User: The target is GDP-L-fucose synthase, with this sequence: MNKDSKIYLAGHTGLLGSALLKRLKSEGYSNIVMRTHTELDLTRQESVDEFFKNEQPEYVFLCAGLTGGIIANKTYPATFMHTNIAIQDNVFEAVQKYGVQHLVFYGSSCVYPKNCPQPIKEEYLLTGEIEETSEAYAAAKIAGIIACKSYNNQYKTNRFIVLIPNSMYGPNDNFDLENSHVLSALIRRFYEAKTEGRNRITLWGSGNPRREFMFSDDVADASVFAMKNVERLQNTHYNIGTGIDYSIKELAEIIAKVVGFKGKIEWDTTRPDGIQRKLLDSSRFYSLEWKPFTAIKDGLKITYEWFKNIQKQ

The starting minibinder is: NLFSFDTIDSLDEDNDKYSPFEQVLILLLKRAKKAMESDDDSDEETKKQRKQLFDILAKELDRFMERNS

Here is the predicted structure of the unmutated complex.
């Protein structure tokens, strides 16, 4: 991948896409093609075909997709399935048809069985039932992962790269309390408690479940690394994690300190806990001599400063 | 519905007349059916969600098959 290679960054305004845009620019890549949803609806086959025909990108980072929280996934499962499948099918067909050199596709850790050994290995895919709360989204992502492997196998190419990051956080994340993941929700709740002068906050569950979170800049770095080292990759998916998990209680304490909330943290144990642990085994990708570089506290500071600045506007 | 619960097993997901996405949708639909046939002690909500996934996957496969007809 040369500095003047034409790169299509699909989904450039989102959590991962914005981090990846920043990374590509900082490395001197100057030929980056981007489209808003209004300019290019990736669910429209003819529009996607015409875009690839006209622009002829050499490299693609497919960060675009429909994501949401538990409520959105339960309310609109058919929309989550169809939108993500349509984007993947339209883009993968165009990438193969117009001879794109390489595409990076992103799965999600929700593709893995709800009950599987920890840390989670890549070979656990399809060994059990996925979690019900995001089942349609996870199924669409599983389809994309398998489709990438199938294109490579059928056409005897290494065109499609598959990365499975664990839950991401960072600037440009979703902080809507109904649709955000736990870190974004905690940041917002502690911020509101502090600004309202509260001396206590009640969080749901025991705080005992453990989670691994990836700072978006680290996933962006892994993405560029994978694209530069495609000849070292097998036709398989790669877990992208830190190898370090935290209890929700530990994360709440870190976030309270970052935000400056001085009150008492209480736990409503009458509310159910989620899955007890979700830690990826990322040793397959680490064997390529890549590793994450952002400590959770530092990533949370950056994320909080971004969130705080958005609230002033 | 183009596909019923009882007819999906006759589809060969390895048949090269299907696109890569059609092949994977057939595979996932067969796995969803197998989950519905499970005689485990799952609760009513789990059984409902298994059926919902099957129905959604079946509808996606119908959309792919209709564009080729």
């Amino acid at each position: 991948m040369n500095k003047d290679s034409k790169i299509y960054l699909a989904g450039h305004t989102g959590l991962l896409g914005s981090a990846l845009l920043k990374r590509l620019k900082s490395e001197g890549y100057s030929n980056i093609v981007m489209r808003t949803h209004t300019e290019l609806d990736l669910t429209r086959q003819e529009s996607v075909d015409e875009f690839f025909k006209n622009e002829q990108p050499e490299y693609v980072f497919l960060c675009a997709g429909l994501t949401g929280g538990i409520i959105a996934n339960k309310t609109y499962p058919a929309t989550f399935m169809h939108t993500n499948i349509a984007i993947q099918d339209n883009v993968f067909e165009a990438v193969q048809k117009y001879g794109v050199q390489h595409l990076v596709f992103y799965g999600s850790s929700c593709v893995y069985p709800k009950n599987c050994p920890q840390p989670i290995k890549e070979e656990y895919l399809l060994t059990g039932e996925i979690e019900e709360t995001s089942e349609a989204y996870a199924a669409a992502k599983i389809a994309g992962i398998i489709a990438c492997k199938s294109y490579n196998n059928q056409y005897k190419t290494n065109r499609f790269i598959v990365l499975i990051p664990n839950s991401m956080y960072g600037p440009n994340d979703n902080f809507d309390l109904e649709n955000s993941h736990v870190l974004s929700a905690l940041i917002r709740r502690f911020y509101e408690a502090k600004t309202e002068g509260r001396n206590r906050i009640t969080l749901w569950g025991s705080g005992n479940p453990r989670r691994e979170f990836m700072f978006s800049d680290d996933v962006a770095d892994a993405s560029v690394f994978a694209m530069k080292n495609v000849e070292r990759l097998q036709n398989t998916h790669y877990n992208i994690g830190t190898g370090i998990d935290y209890s929700i209680k530990e994360l709440a304490e870190i976030i309270a300190k970052v935000v400056g909330f001085k009150g008492k943290i209480e736990w409503d144990t009458t509310r159910p806990d989620g899955i007890q642990r979700k830690l990826l085994d990322s040793s397959r990708f680490y064997s390529l001599e890549w590793k994450p570089f952002t400590a959770i506290k530092d990533g949370l500071k950056i994320t909080y400063e971004w969130f705080k600045n958005i609230q002033k506007q | 519905n183009l596909f019923s619960f009882d007819t999906i097993d006759s589809l060969d997901e390895d048949n090269d007349k299907y696109s890569p996405f059609e092949q994977v949708l057939i595979l996932l639909l067969k796995r969803a059916k197998k989950a519905m046939e499970s005689d485990d002690d799952s609760d009513e909500e789990t059984k409902k969600q298994r059926k919902q996934l099957f129905d959604i996957l079946a509808k996606e496969l119908d959309r792919f098959m209709e564009r080729n007809s």

Expert: All the structures and outcomes that follow are model predictions, untested by experiment.

User: After Val24Ala, does the binder bind the target more or less avidly?

Expert: More avidly, the prediction suggests. Alanine, in the binder's first helix, keeps valine's contacts with target Ala143 and Ile146. Meanwhile binder Pro20 gains contact with target Ser150, and binder Leu28 with target Ile146. The smaller side chain may let the helix settle closer. This design becomes the running best.

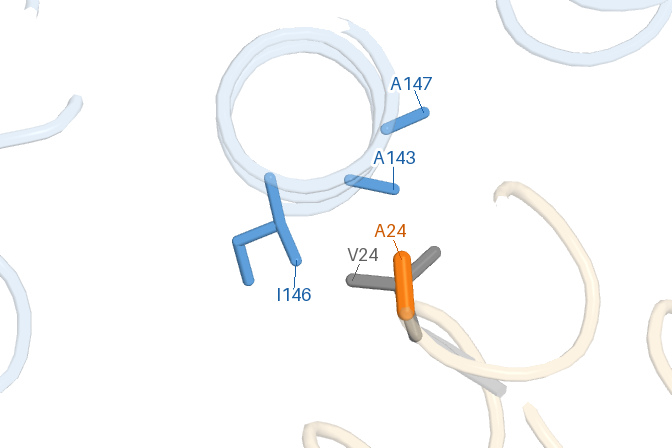
Val24Ala beside target Ala143, Ile146 and Ala147, with the old side chain gray, the new one orange and target residues blue. The close-ups each come from a single predicted structure, whose polar contacts are dashed; the text counts only contacts that most of the models share.

User: Briefly: Leu28Phe and binding?

Expert: It is predicted to impair binding severely. Binder Leu28 rests against the nonpolar target residues Ile142, Ala143 and Ile146, and with phenylalanine no reliable bound arrangement emerges. The ring is also hydrophobic, so its bulk and rigid shape are the likely trouble. Leucine stays.

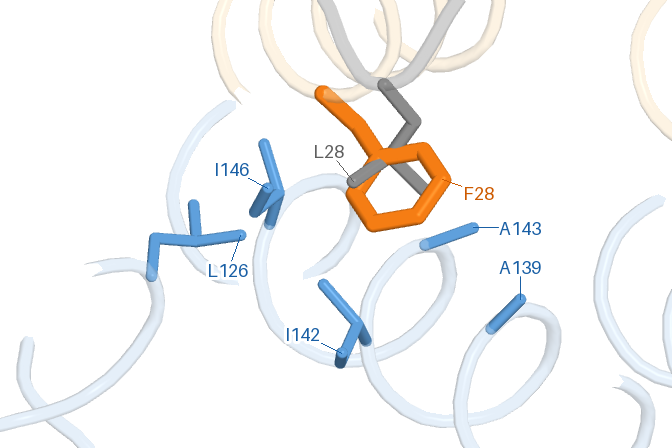
Leu28Phe with target Leu126, Ala139, Ile142, Ala143 and Ile146.

User: Can you tell me whether Leu25Val, Gln52Leu, Glu60Leu and Phe64Glu together damage the interface?

Expert: Yes, predicted binding suffers greatly, and the binder's placement becomes uncertain. Binder Leu25 and Gln52 only graze the target in the running best. Binder Glu60, however, lies against target Met81, His82 and Ile85 and hydrogen-bonds to His82, which a leucine side chain cannot do. Binder Phe64 touches target Ile85 and Asp89, so glutamate there could bring like charges together. Either might hurt, but the effects cannot be separated. None of these replacements is kept.

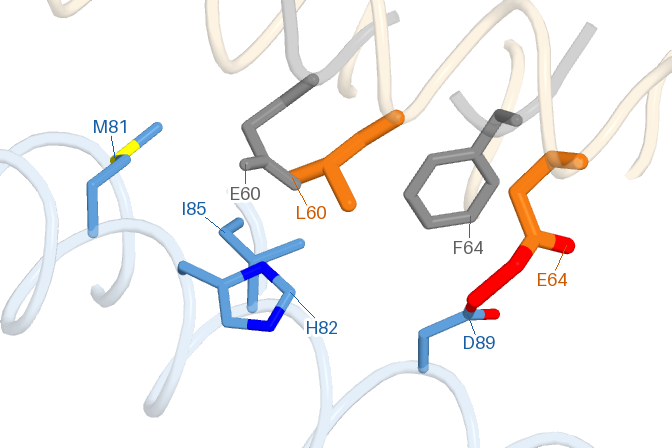
Glu60Leu and Phe64Glu with target Met81, His82, Ile85 and Asp89.

User: Predict the consequence of Leu27Arg, Leu28Met, Leu53Phe and Leu57Met for target engagement.

Expert: Probably much weaker engagement, with no convincing complex. Binder Leu27 just brushes target Leu126 and Ile146, while Leu28 sits on the nonpolar patch around target Ile142. On the second helix, binder Leu53 meets target Glu135 and binder Leu57 meets target Met81. Adding a charge and reshaping these leucines may spoil the fit of both helices, though no single replacement can be blamed. The running best stands.

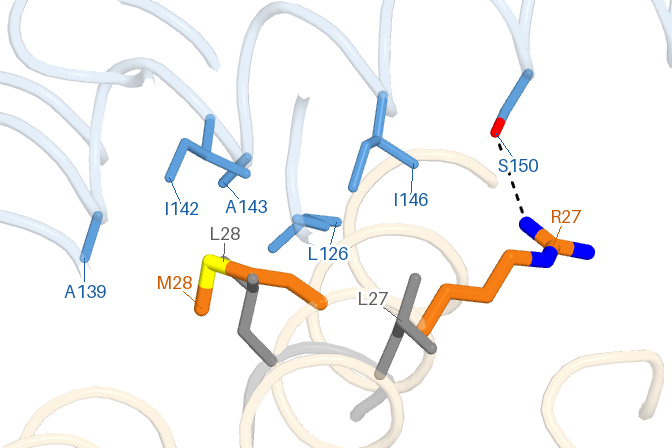
Leu28Met and Leu27Arg with target Leu126, Ala139, Ile142, Ala143, Ile146 and Ser150.

User: True or false: Phe21Tyr, Arg31Lys, Arg50Gln and Ile56Val would cost the binder some of its binding.

Expert: True, a great deal is predicted to be lost, and no dependable binding position remains. Binder Phe21 nestles among target Ile85, Gln88, Asp89, Phe92, Ala143, Gly144 and Ala147, where an added hydroxyl may not fit. Binder Arg31 hydrogen-bonds to the backbone of target Leu126, which the shorter lysine might miss. Glutamine cannot reproduce the salt bridge from binder Arg50 to target Glu129, and valine offers less than binder Ile56 to target Pro77, Ala78 and Met81. Any of these could contribute, and the set is dropped.

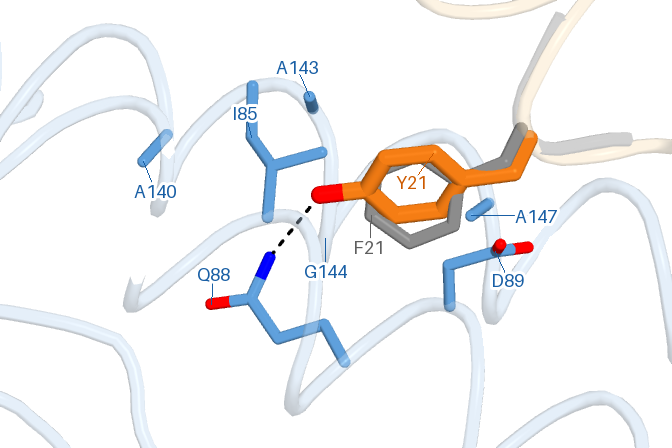
Phe21Tyr with target Ile85, Gln88, Asp89, Ala140, Ala143, Gly144 and Ala147.

User: Is binding enhanced by the Leu28Ser variant?

Expert: No, it is predicted to be sharply diminished, with no trustworthy docked structure. Small, polar serine presumably cannot cover target Ile142, Ala143 and Ile146 as leucine does. Taken with the phenylalanine result, this suggests a site that needs hydrophobic bulk of a particular size and shape. Leu28 remains.

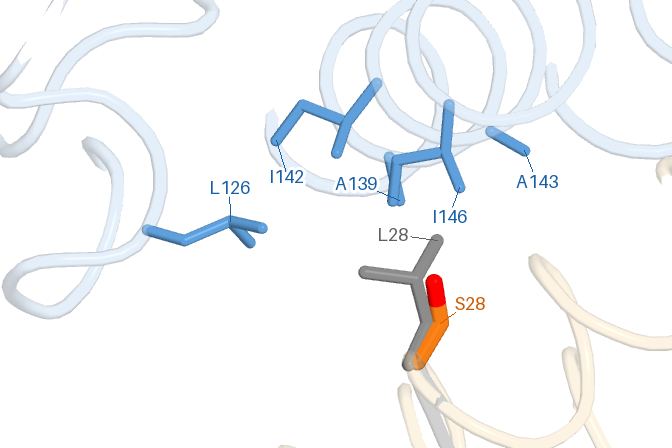
Leu28Ser, laid onto the earlier design's pose, with target Leu126, Ala139, Ile142, Ala143 and Ile146.

User: With Arg50Ala, does the binder hold the target more or less avidly?

Expert: Far less avidly, going by the prediction. Binder Arg50, in the second helix, forms a salt bridge with Glu129 in a target loop, whereas alanine makes no lasting contact. Binder Leu28 also loses target Ile146, although an unfavorable approach of binder Asp40 to target Glu129 disappears. Since this replacement comes alone, it points to the salt bridge as an important anchor. Arginine stays.

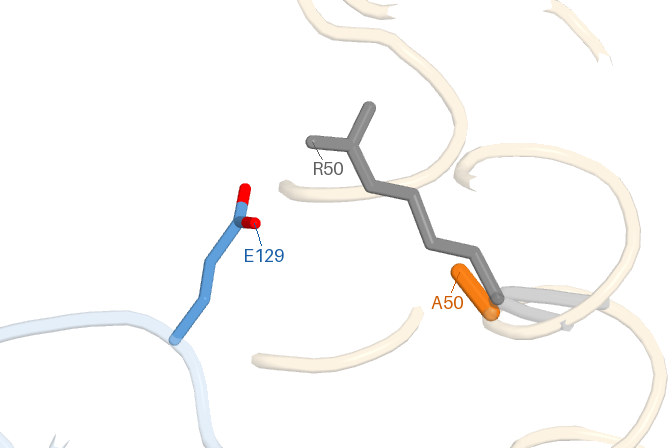
Arg50Ala with target Glu129.

User: In brief: Phe21Gln, Arg31Gln, Leu53Phe and Leu57Glu, and binding?

Expert: They are expected to impair it badly, leaving the binder without a well-defined place on the target. Glutamine puts a polar group into the largely nonpolar pocket that holds binder Phe21, and may not preserve binder Arg31's hydrogen bond to target Leu126. Phenylalanine adds bulk beside target Glu135, and glutamate brings a charge to where binder Leu57 meets target Met81. Which matters most is unresolved, and none is carried forward.

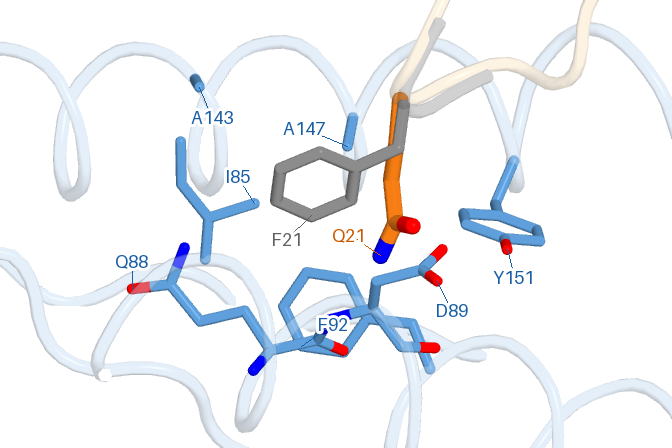
Phe21Gln, laid onto the earlier design's pose, with target Ile85, Gln88, Asp89, Phe92, Ala143, Ala147 and Tyr151.

User: Would you be able to tell me whether Gln49Arg damages the interface?

Expert: No, it likely benefits predicted binding. Binder Gln49, in the second helix, leans on target Glu132. Arginine keeps that contact and also reaches target Glu135, forming a salt bridge. A long, positive side chain seems well suited to this acidic stretch of the target. The design, now carrying Val24Ala and Gln49Arg, becomes the running best.

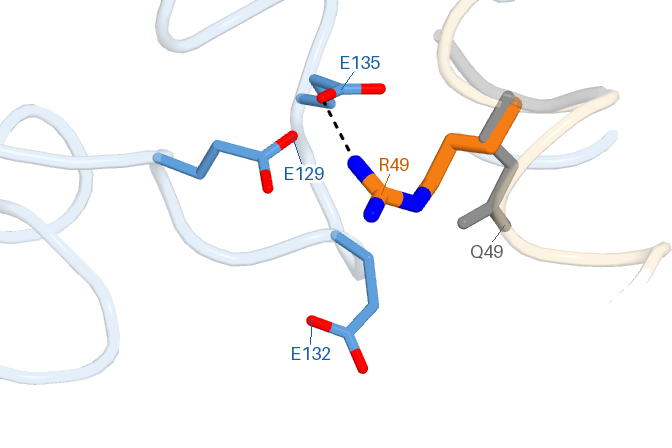
Gln49Arg with target Glu129, Glu132 and Glu135.

User: What do you predict Leu53Met does to target engagement?

Expert: Probably little or nothing. Like leucine, methionine lies against target Glu135, and it adds a contact with target Ala136, while binder Glu60 loses touch with target Ile85. The gain and loss may offset each other, or both may be minor. The running best keeps Leu53.

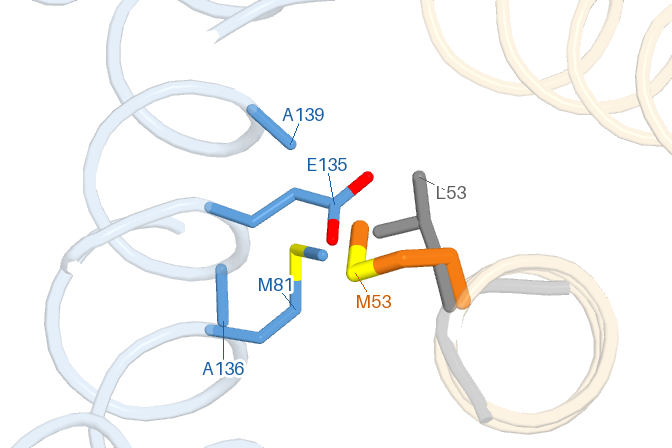
Leu53Met with target Met81, Glu135, Ala136 and Ala139.

User: True or false: Leu28Tyr would cost the binder some of its binding.

Expert: True, and the predicted loss is large. Tyrosine keeps leucine's contact with target Ile142 and reaches target Leu126 and Ala139, but gives up Ala143. Elsewhere, binder Ala24 gains target Ala147, while binder Pro20, Phe21 and Arg63 lose their packing against target Ala147, Gly144 and His82, respectively. The ring seems to shift the binder's seating, so new local contacts need not mean a better fit. Leucine is retained.

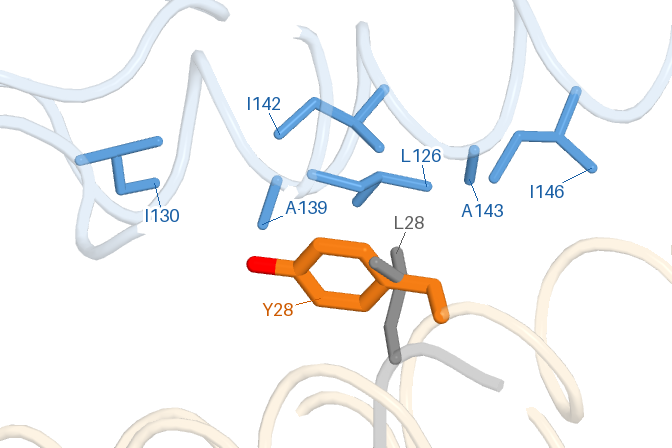
Leu28Tyr with target Leu126, Ile130, Ala139, Ile142, Ala143 and Ile146.

User: Does the Arg67Lys variant enhance binding?

Expert: No, predicted binding is essentially unaltered. At the end of the binder's second helix, lysine forms the same salt bridge to target Asp89 as arginine, so either positive side chain appears to serve. The running best keeps Arg67.

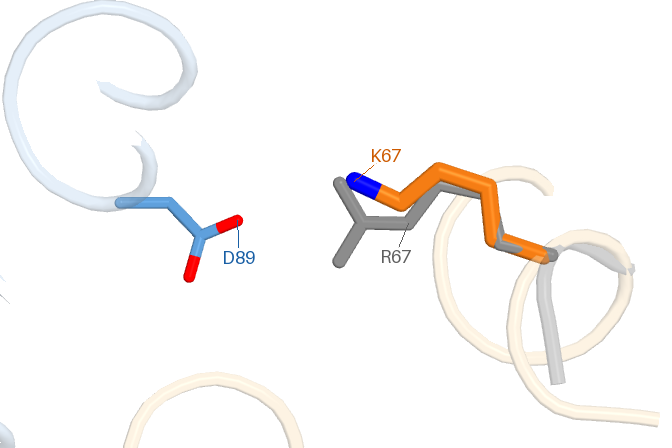
Arg67Lys with target Asp89.

User: After Phe21Met, Glu45Lys, Ile56Leu and Phe64Leu, does the binder bind more or less avidly?

Expert: More avidly, according to the prediction. Flexible, nonpolar methionine occupies the pocket of binder Phe21, keeping its contacts except target Gly144. Binder Leu56 covers target Pro77, Ala78 and Met81 as isoleucine does. Binder Leu64 stays against target Asp89 but loses Ile85, and nearby binder Arg67 gains a hydrogen bond to target Asn90. Binder position 45 has no stable target contact with either side chain. The contacts do not clearly explain the gain, and no one replacement can take the credit. All four enter the running best.

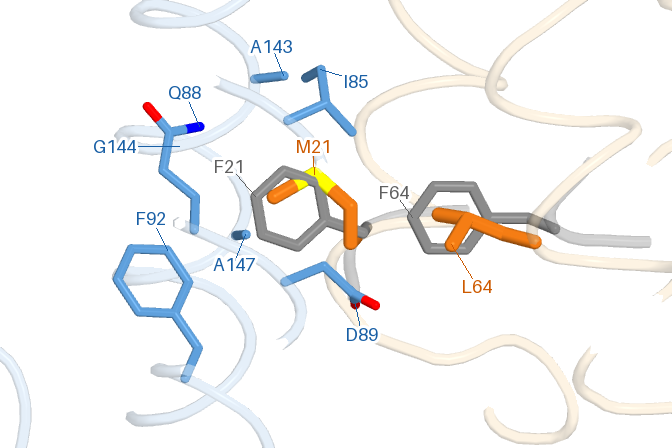
Phe21Met and Phe64Leu with target Ile85, Gln88, Asp89, Phe92, Ala143, Gly144 and Ala147.

User: Briefly: Leu56Phe and binding?

Expert: No appreciable effect is predicted. Phenylalanine touches target Pro77, Ala78 and Met81, just as leucine does. This patch appears to have room for a ring without rewarding it, so Leu56 stays.

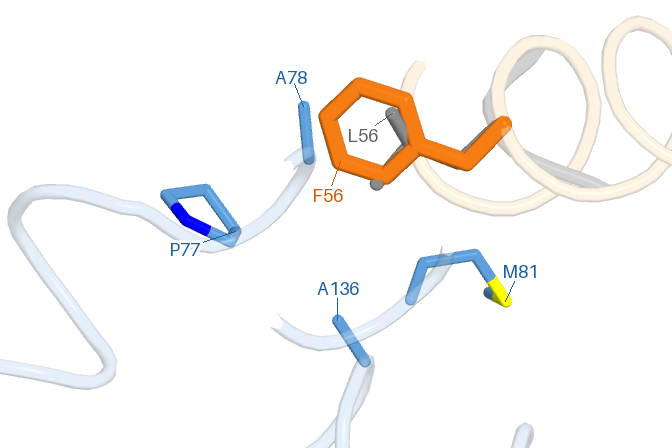
Leu56Phe with target Pro77, Ala78, Met81 and Ala136.

User: Which design is best overall?

Expert: The one carrying Phe21Met, Val24Ala, Glu45Lys, Gln49Arg, Ile56Leu and Phe64Leu. It is predicted to bind far better than the starting design, with a confidently modelled interface. Its sequence is: NLFSFDTIDSLDEDNDKYSPMEQALILLLKRAKKAMESDDDSDEKTKKRRKQLFDLLAKELDRLMERNS

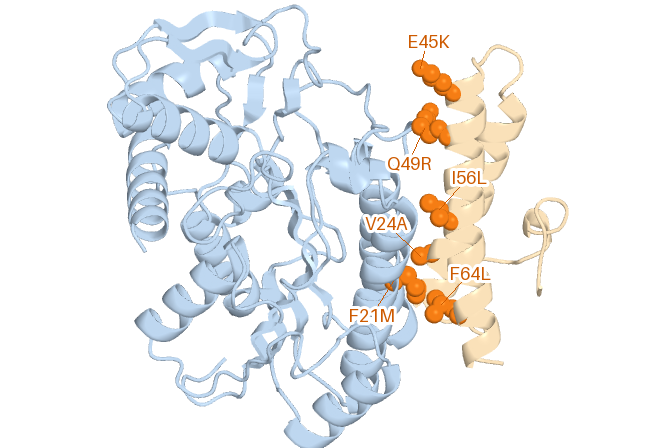
The whole final complex, with the target pale blue, the binder pale orange and side chains that differ from the start as orange spheres.

User: What does this target want from a binder?

Expert: The predictions favor a closely fitted nonpolar core with polar anchors around it. On the binder's first helix, that means methionine or phenylalanine at 21 in the pocket by target Ile85 and Phe92, a small alanine at 24, and leucine at 28 against target Ile142, Ala143 and Ile146. Binder Arg31 adds a hydrogen bond to the backbone of target Leu126, though its contribution is never isolated.

On the second helix, they favor arginines at 49 and 50 facing target Glu129, Glu132 and Glu135, and arginine or lysine at 67 for target Asp89. The nonpolar positions here offer some latitude: leucine or methionine at 53, and leucine or phenylalanine at 56. The best design also keeps binder Leu57 on target Met81, and binder Glu60 and Arg63 hydrogen-bonded to target His82.

The clearest things to avoid are an aromatic ring or serine at binder position 28, and losing the salt bridge from Arg50. Polar groups at 21 and acidic residues at 57 or 64 also look unfavorable, but that evidence comes only from combined replacements.